A lone tryptophan marks our site on the divalent-cation tolerance protein CutA. It sits on a strand near a run of acidic residues, and the site continues across a loop to a largely hydrophobic helical patch.

Here is the target: MDYISIYTTLPDEDIARKVAYKLVEERLVACVNFFPIKSVYRWKGNVEEDEEYAILMKSRRSIYHRVENRLKELHPYEVPAIVSYKIEDGLDKYLSWIEDETGGKDE

And here is our starting antibody Fv: VH: QVQLVQSGAEVKKPGSSVKVSCKAFGGPSIPHAYSWVRQAPGQGLEWMGRIISVLGLANYAQKFQGRVTLIADKSTNTAYMELSSLRSEDTAVYYCAGIFFLFKPQYKEIWGQGTMVTVSS VL: DIQMTQSPSSLSASVGDRVTITCRASQGISSRTAWYQQKPEKAPKSLIYANKNLSSGVPSRFSGSGSGTDFTLTISSLQPEDFATYYCQQKHGYGYTFGGGTKVEIK

Co-folded model of the target and the binder:
């Protein structure tokens, strides 16, 4: 079983909370951490700075595309940043919990 | 180019409700969010609330909490603002503004033409 | 809700003048501020978003600046079409409040 963290950014806390609840309730992710961030990036030749909310989620690699598709449906941005990171190692009971909460034992 | 067209002027009695529509058309995508703003005659702009279209998630100004309801109907590309328990001080032009989140912070903001709501006995 | 105190409430100026309009937030806020132009019996027009970014089709004589609690709209050389009322708005917290407006009149 391969496990991943999935990361996206959202405009504010209320949106982040709403998206987080929907994904956990639908069992696409086991948990969501959401937190305020500052973003610095280049746009049309200028360095821009902004404030957003990030969400970081835990799930199984095998259902990544289901999570991505649902995020695209829920996301207010036309071109959202959605990326995943492989969980190289983790506490065994924690990883088993991710599998349980995403329905991995029923597959 | 996307345009926002609002419903026509209304005359209402105190204590009644009004529902203003804001329809989006003419572009490849619809607003990702709608903001509602009013302006009483001779006064400044007053923000009422915002709704995120895909989530149905609304936030309201404190002043309007409990009296205003925002709705976004993706099937008809139309947003609605309903204001209940109308008073004479609710006489104003009501604007919708559509917000497109392209790449943060790059977004477009398109305004409707405004809807006059007159509250008189 | 965060209050935005805009000054001056009105000013008189001649074509070619440099015009400065200020807004003060009741608490420190992010760069999520906007500036609007409104002419009589017309909907507001977006001028500046995210503090310093020009909206599409807005002339470069308009600029926005500021941070923390103090934000400024500058018109470097006033043109005949610039006689209007200007509003600031904060989009940092919920309750995206407007300033009281500044009417720019011909001297």
């Amino acid at each position: 079983m391969d496990y991943i963290s999935i990361y996206t950014t959202l405009p504010d806390e209320d949106i982040a909370r709403k998206v987080a609840y929907k994904l956990v309730e639908e069992r696409l992710v086991a948990c969501v951490n959401f937190f305020p961030i500052k973003s610095v990036y280049r746009w049309k030749g200028n360095v821009e700075e902004d404030e957003e909310y990030a969400i970081l989620m835990k799930s199984r690699r095998s259902i990544y595309h289901r999570v991505e598709n649902r995020l695209k449906e829920l996301h207010p941005y036309e071109v959202p940043a959605i990326v995943s990171y492989k969980i190289e190692d983790g506490l065994d009971k924690y990883l088993s919990w991710i599998e349980d909460e995403t329905g991995g034992k029923d597959e | 180019q996307v345009q926002l067209v609002q419903s026509g002027a209304e005359v209402k009695k105190p204590g009644s409700s009004v529902k203003v529509s804001c329809k989006a058309f003419g572009g490849p995508s619809i607003p990702h969010a709608y903001s509602w703003v009013r302006q009483a005659p001779g006064q400044g702009l007053e923000w009422m609330g915002r709704i995120i279209s895909v989530l149905g998630l609304a936030n309201y100004a404190q002043k309007f909490q409990g009296r205003v309801t925002l709705i976004a109907d993706k099937s008809t590309n139309t947003a609605y603002m309903e204001l209940s328990s109308l008073r004479s001080e609710d006489t104003a032009v009501y604007y919708c503004a559509g917000i497109f989140f392209l790449f943060k912070p790059q977004y477009k903001e398109i305004w409707g033409q405004g809807t006059m709501v007159t509250v008189s006995s | 809700d965060i209050q935005m105190t805009q000054s001056p409430s009105s000013l008189s100026a001649s074509v070619g003048d440099r015009v400065t309009i200020t807004c003060r937030a009741s608490q420190g806020i992010s760069s999520r501020t906007a500036w609007y132009q409104q002419k009589p019996e017309k909907a507001p027009k977006s001028l500046i978003y995210a503090n310093k970014n020009l909206s599409s089709g807005v002339p470069s004589r308009f600029s926005g600046s500021g941070s923390g609690t103090d934000f400024t709209l500058t018109i470097s050389s006033l043109q005949p079409e610039d006689f209007a009322t200007y509003y600031c708005q904060q989009k940092h917290g919920y309750g995206y409040t407007f300033g009281g407006g500044t009417k720019v009149e011909i001297k």

Every structure and outcome we discuss comes from computation, and none has been measured. Antibody residues carry H: or L: for the heavy or light chain, target residues carry no prefix, and numbering runs sequentially along each chain.

At the outset, CDR-H2 covers the helical patch around Ile15 and Leu74. CDR-H3 reaches Trp43 and the loop from Pro76 to Val79, while CDR-L1 meets the acidic strand.

## Trial 1: Methionine and asparagine

H:Leu55→Met + H:Pro105→Asn leaves predicted binding about the same. Methionine keeps leucine's contacts with Ile15 and Lys18 but gives up Val19, Lys22 and Leu74. Asparagine trades proline's contact with Tyr41 for hydrogen bonds to Asp50, Tyr77 and the Glu51 backbone. Loss and gain may cancel, and the start remains our working design.

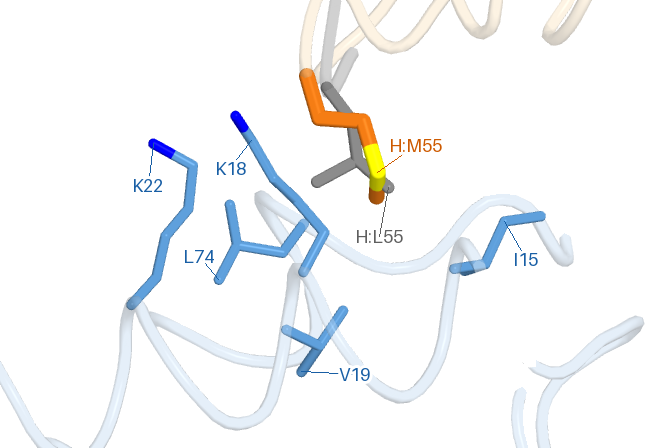
Here is H:Leu55→Met, old side chain gray and new orange, with target residues Ile15, Lys18, Val19, Lys22 and Leu74 in blue. In every panel, a dashed line is a polar contact in that particular model; the discussion ignores those that don't recur across predictions.

## Trial 2: Valine in CDR-H2

The H:Leu57→Val variant is predicted to be a worse binder than the working design. Leucine rests against Asp14 and Ile15. The shorter valine may not reach them, but the variant cannot be placed reliably, so that is a guess. We keep leucine.

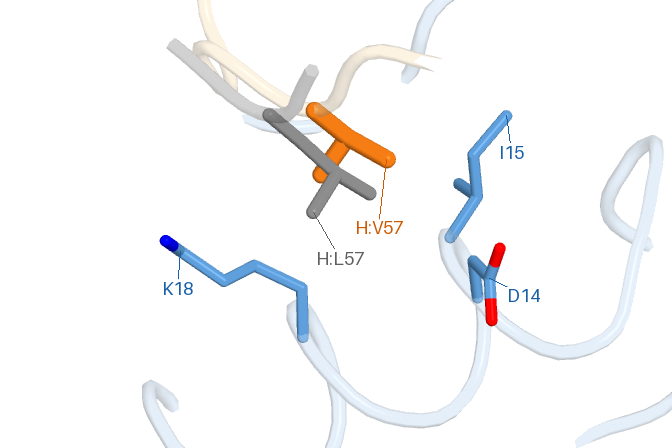
We see H:Leu57→Val beside Asp14, Ile15 and Lys18.

## Trial 3: A ring and a hydroxyl

With H:Leu57→Phe + H:Leu102→Thr, the antibody is expected to bind about as tightly. Phenylalanine stays against Asp14 and exchanges Ile15 for Lys18. Threonine touches Trp43 where leucine touched Glu78, and its backbone hydrogen bond moves from Val79 to Glu78. The contacts seem merely redistributed, and neither change is kept.

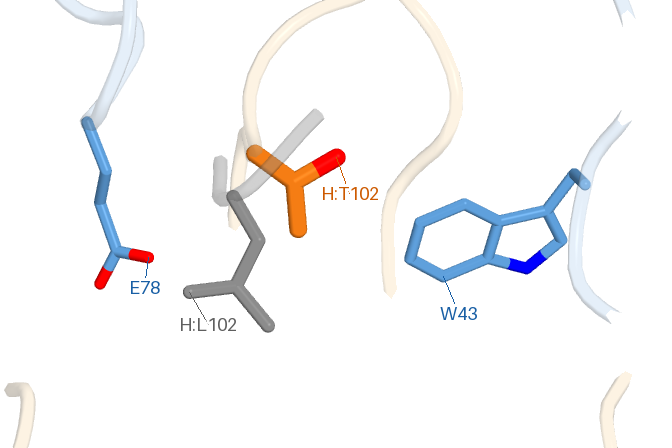
H:Leu102→Thr appears with Trp43 and Glu78.

## Trial 4: Lysine and leucine

Once H:Arg50→Lys + H:Phe101→Leu is in the sequence, predicted affinity is lower. Arginine forms a salt bridge with Asp12, while phenylalanine lies against Pro76 and Tyr77 and pairs its backbone with Glu78. Both replacements are smaller, but without a trustworthy structure or separate changes, we cannot assign blame here. We set the pair aside.

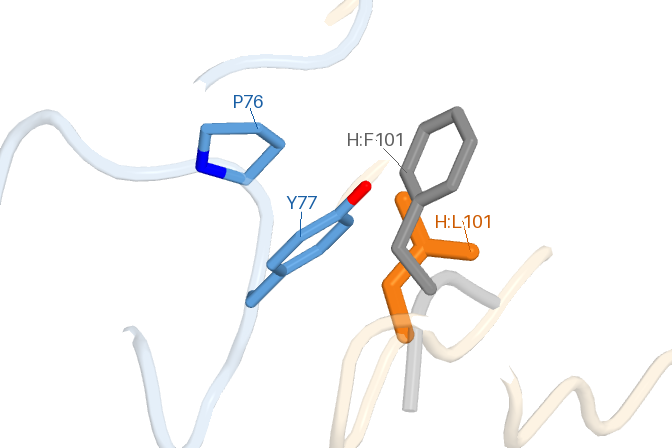
This view shows H:Phe101→Leu near Pro76 and Tyr77.

## Trial 5: At the end of a helix

If we apply H:Val54→Lys, modelled binding goes up. Valine simply touches Leu74. Lysine keeps that contact and adds hydrogen bonds to the backbones of Lys72 and His75. A helix ends here, and such ends expose carbonyl oxygens, which probably explains why a long, positive side chain suits the spot. Elsewhere, H:Tyr107 and L:Tyr49 take over from H:Gln106 at Trp43. This becomes the working design.

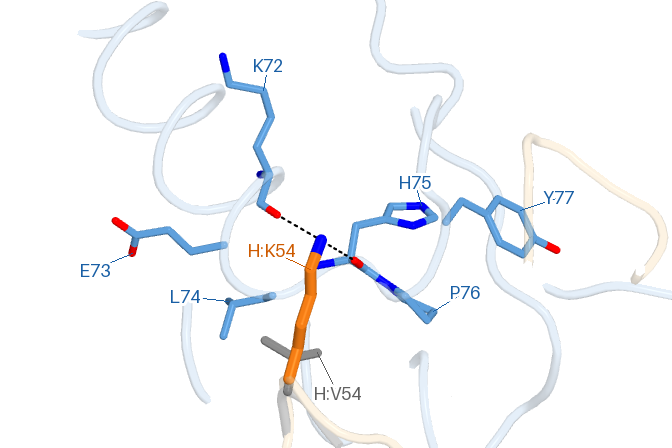
H:Val54→Lys is shown with the target stretch from Lys72 to Tyr77.

## Trial 6: Lysine and tryptophan

H:Leu57→Lys + H:Phe103→Trp greatly weakens predicted binding. Leucine contacts Asp14 and Ile15, and phenylalanine contacts Trp43, but where their replacements sit is uncertain. A charge beside the nonpolar Ile15 could be costly, as could a larger ring against Trp43. We take neither forward.

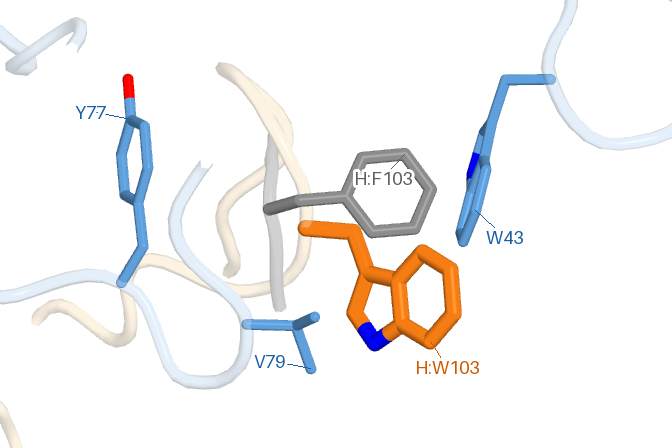
Here is H:Phe103→Trp with Trp43, Tyr77 and Val79.

## Trial 7: Serine in CDR-H3

The H:Lys104→Ser variant is computed to be a poorer binder. In the working design, lysine makes a salt bridge with Glu52, hydrogen-bonds to Ser39 and leans on Tyr41. Serine instead bonds to Thr9, pairs its backbone with Val79, and touches Tyr77 and Pro80. These new contacts apparently cannot replace a long, positive side chain by the acidic strand. Lysine stays.

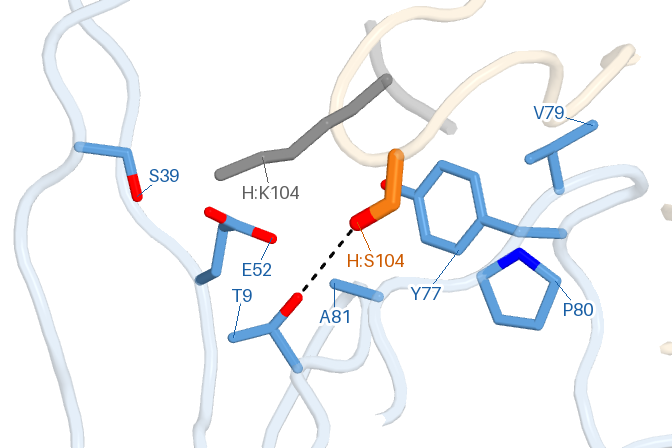
We see H:Lys104→Ser among Thr9, Ser39, Glu52, Tyr77, Val79 and Pro80.

## Trial 8: Glycine in CDR-L1

With L:Ser31→Gly, we expect the antibody to bind less tightly. Serine hydrogen-bonds to the Glu49 backbone, whereas glycine only grazes Glu49 and Asp50. The missing bond is a plausible cause, perhaps along with the flexibility that glycine gives a loop. We retain serine.

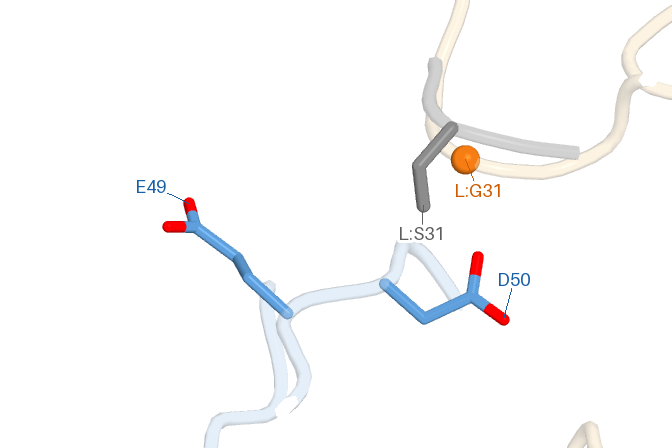
L:Ser31→Gly appears beside Glu49 and Asp50.

## Trial 9: Two smaller side chains

Once H:Ile52→Val + H:Tyr107→Ser is in place, computed affinity is higher. Each smaller residue keeps its predecessor's partner: Ile15 for valine, Trp43 for serine. Around them, H:Phe101 and H:Pro105 gain contact with Pro11, and H:Phe103 with Tyr41, though some other contacts lapse. Less bulk may let the loops settle differently, but we cannot credit either change alone. Both enter the working design.

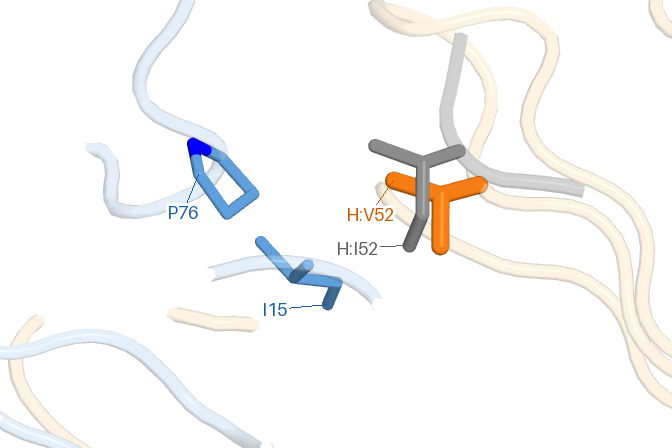
This view shows H:Ile52→Val with Ile15 and Pro76.

## Trial 10: Two new charges

If we introduce H:Leu102→Glu + L:Tyr49→Arg, predicted binding goes down. Glutamate keeps the backbone bonds to Glu78 and Val79 and the contact with Trp43, but loses leucine's packing against Glu78 and Val79. In the light-chain framework, arginine replaces tyrosine's hydrogen bond and packing at Glu48 with a salt bridge. That bridge seems not to repay what the pair gives up, and we drop both.

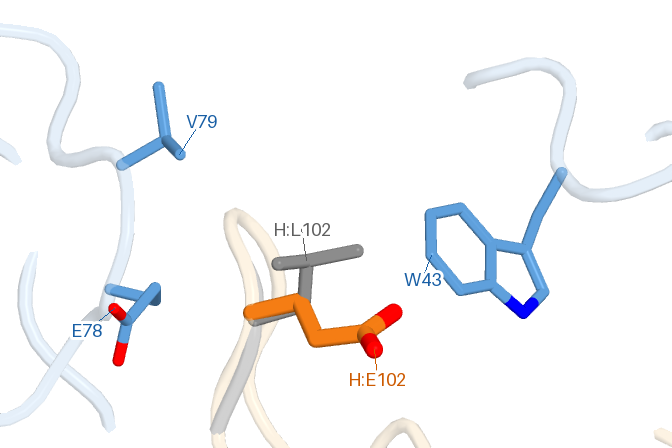
H:Leu102→Glu is shown with Trp43, Glu78 and Val79.

## Trial 11: Trading hydroxyls

H:Phe101→Tyr + L:Tyr49→Phe makes little difference to modelled binding. The new tyrosine preserves the contacts with Pro11, Pro76 and Tyr77 and the backbone bond to Glu78. The light-chain ring, without its hydroxyl, loses the hydrogen bond to Glu48 and now only brushes it. That bond therefore looks dispensable, at least in this pairing. The working design stands.

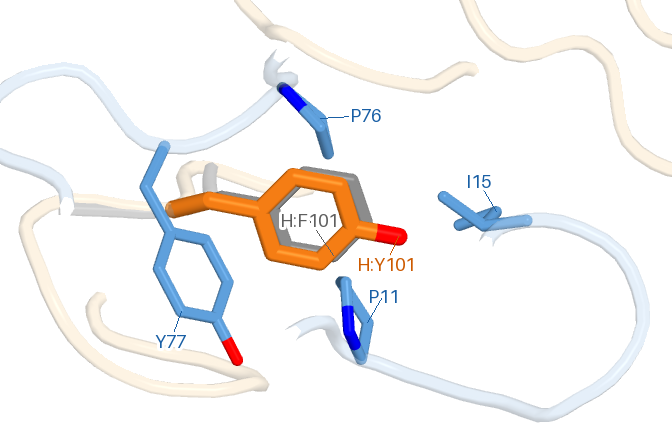
Here is H:Phe101→Tyr among Pro11, Ile15, Pro76 and Tyr77.

## Trial 12: Neighbors in CDR-H3

The H:Phe101→Tyr + H:Leu102→Glu variant is predicted to be about as good a binder as the working design. Tyrosine keeps the ring contacts but loses its backbone bond to Glu78. Glutamate gives up leucine's packing while still pairing with the backbones of Glu78 and Val79. Since glutamate is tolerated here, suspicion in trial 10 shifts toward L:Arg49 or that particular combination. We adopt neither change.

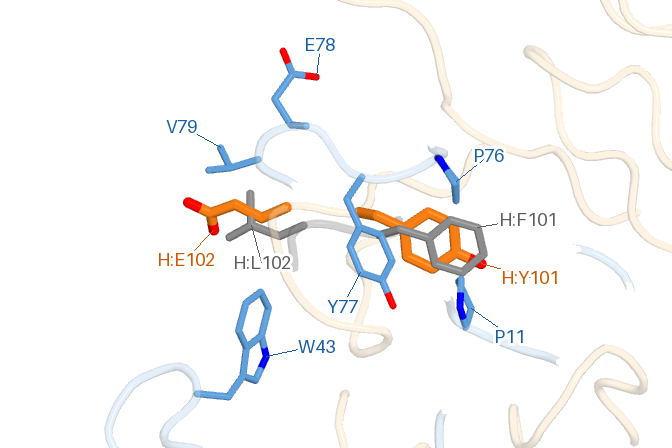
We see H:Phe101→Tyr + H:Leu102→Glu with Pro11, Trp43 and the loop from Pro76 to Val79.

## Trial 13: Reversing a charge

With H:Lys104→Asp, the antibody is expected to bind less tightly. By now lysine lies along Tyr41 and Trp43 and forms its salt bridge with Glu48. Aspartate loses these contacts and sits near the negative Glu78, whose backbone bonds to H:Phe101 and H:Leu102 disappear. Repulsion is a likely contributor, and together with the serine result, this suggests the position needs lysine's charge or reach. We keep it.

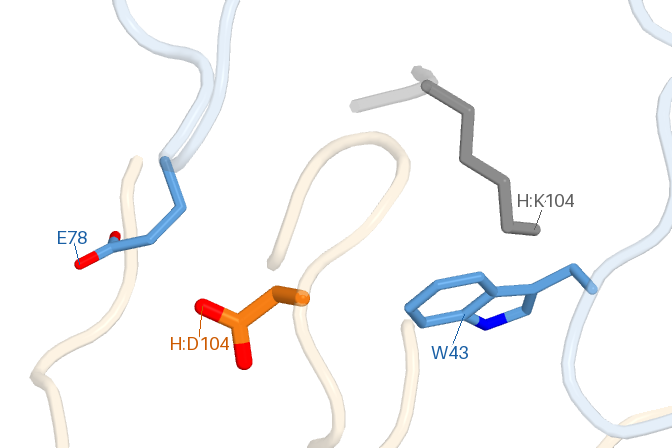
H:Lys104→Asp appears near Trp43 and Glu78, with the old binder laid onto the new pose.

## Trial 14: One ring added, one removed

Once H:Leu55→Phe + L:Tyr49→Gly is in the sequence, predicted affinity is far lower. On the helical patch, phenylalanine retains Lys18, Val19 and Leu74 but loses Ile15. Glycine gives up tyrosine's hold on Glu48 and finds no lasting partner. Either loss could matter, and neither change goes forward.

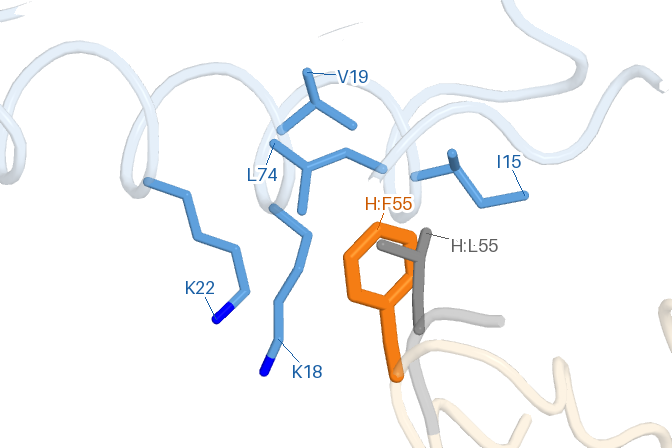
This view shows H:Leu55→Phe with Ile15, Lys18, Val19, Lys22 and Leu74.

## Trial 15: Phenylalanine alone

If we apply only H:Leu55→Phe, computed binding falls steeply. The ring touches Lys18 and Leu74 but lacks leucine's contacts with Ile15 and Val19, so this change could by itself account for the previous result. A rigid, flat ring probably fits poorly between the helices. Flexible methionine also shed contacts but was tolerated, albeit alongside another change. Leucine remains.

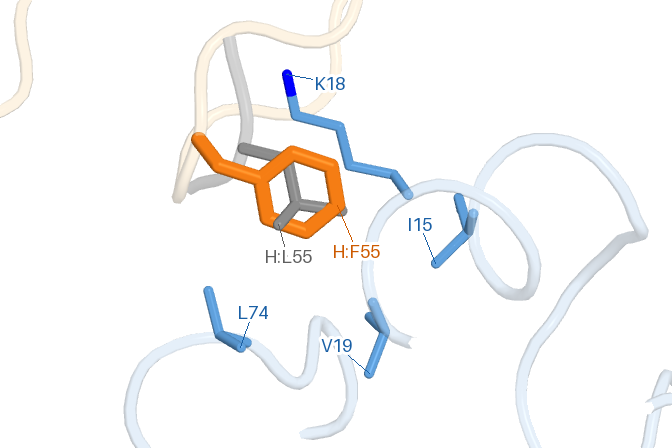
H:Leu55→Phe is shown among Ile15, Lys18, Val19 and Leu74.

## Trial 16: Around Pro76

H:His32→Ser + H:Phe101→Leu strengthens predicted binding. In CDR-H1, histidine only skims Pro76 and Glu78, whereas serine sits against Pro76 and hydrogen-bonds to its backbone. Leucine loses Pro11 but keeps Pro76, Tyr77 and the backbone bond to Glu78. Serine's bond is an attractive explanation, though no variant isolates it. Leucine is acceptable in this setting, which hints that H:Arg50→Lys was the trouble in trial 4. Both new changes join the working design.

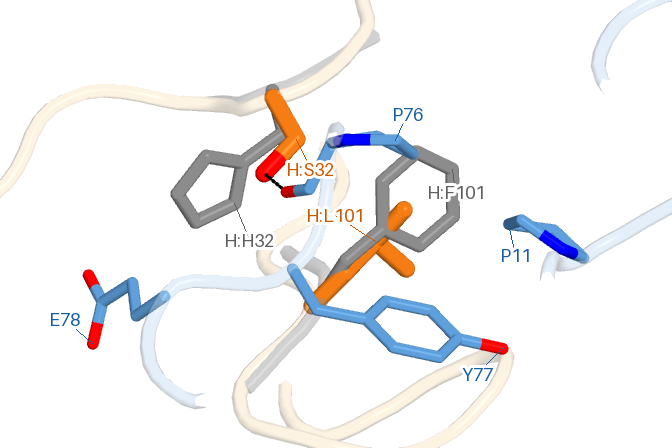
Here is H:His32→Ser + H:Phe101→Leu with Pro11, Pro76, Tyr77 and Glu78.

## Trial 17: Two histidines

The H:Gln106→His + L:Asn53→His variant is modelled as roughly the working design's equal. Where glutamine has no stable partner, histidine bonds to Tyr41 and touches Trp43. The light-chain histidine exchanges asparagine's bond to the Glu49 backbone for one to Glu48, and also reaches Trp43. Meanwhile H:Leu102 loses its packing against Trp43 and Val79, and H:Phe103 loses Tyr41, so the newcomers may just displace existing contacts. Neither is kept.

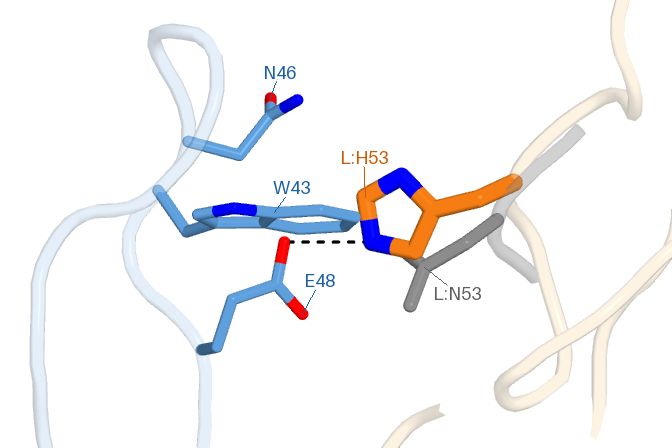
We see L:Asn53→His near Trp43, Asn46 and Glu48, with the old binder laid onto the new pose.

## What this target wants

Our best design carries H:His32→Ser + H:Ile52→Val + H:Val54→Lys + H:Phe101→Leu + H:Tyr107→Ser. It is predicted to bind far better than the start, and its interface is modelled with confidence.

Here is its sequence: VH: QVQLVQSGAEVKKPGSSVKVSCKAFGGPSIPSAYSWVRQAPGQGLEWMGRIVSKLGLANYAQKFQGRVTLIADKSTNTAYMELSSLRSEDTAVYYCAGIFLLFKPQSKEIWGQGTMVTVSS VL: DIQMTQSPSSLSASVGDRVTITCRASQGISSRTAWYQQKPEKAPKSLIYANKNLSSGVPSRFSGSGSGTDFTLTISSLQPEDFATYYCQQKHGYGYTFGGGTKVEIK

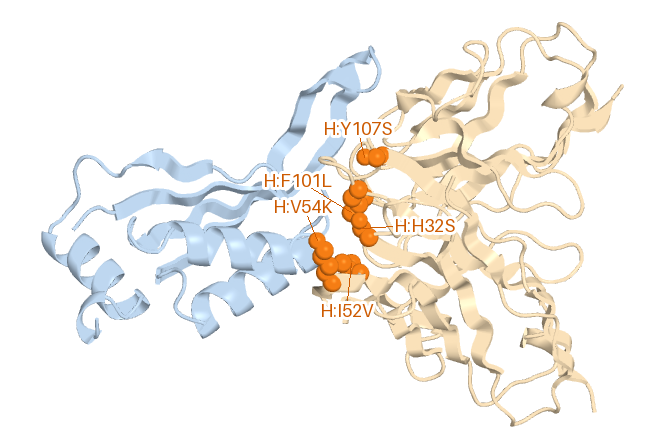
The whole final complex shows the target in pale blue, the binder in pale orange, and side chains that differ from the start as orange spheres.

So what should you take away? On the helical patch, the predictions favor aliphatic side chains of a particular size, H:Leu55 and H:Leu57, with H:Lys54 reaching the backbone at the helix end. Nearby, H:Arg50 pairs with Asp12 and is probably worth preserving.

Along the loop from Pro76 to Val79, they favor backbone pairing through H:101 and H:102, where several side chains are tolerated. Trp43 is covered by H:Leu102, H:Phe103, H:Lys104 and H:Ser107. Smaller residues are favored at H:32 with H:101, and at H:52 with H:107, though we know this only for the pairs.

Along the acidic strand, the predictions favor a long, positive residue at H:104 and a hydrogen-bonding serine at L:31, while L:Arg32 and L:Lys52 supply further salt bridges. Extra positive charge is no guarantee, as the pair containing L:Arg49 reminds us.

Above all, the predictions argue against phenylalanine at H:55 and the combination of H:Lys57 with H:Trp103. They also disfavor valine at H:57, glycine at L:31, and serine or aspartate at H:104.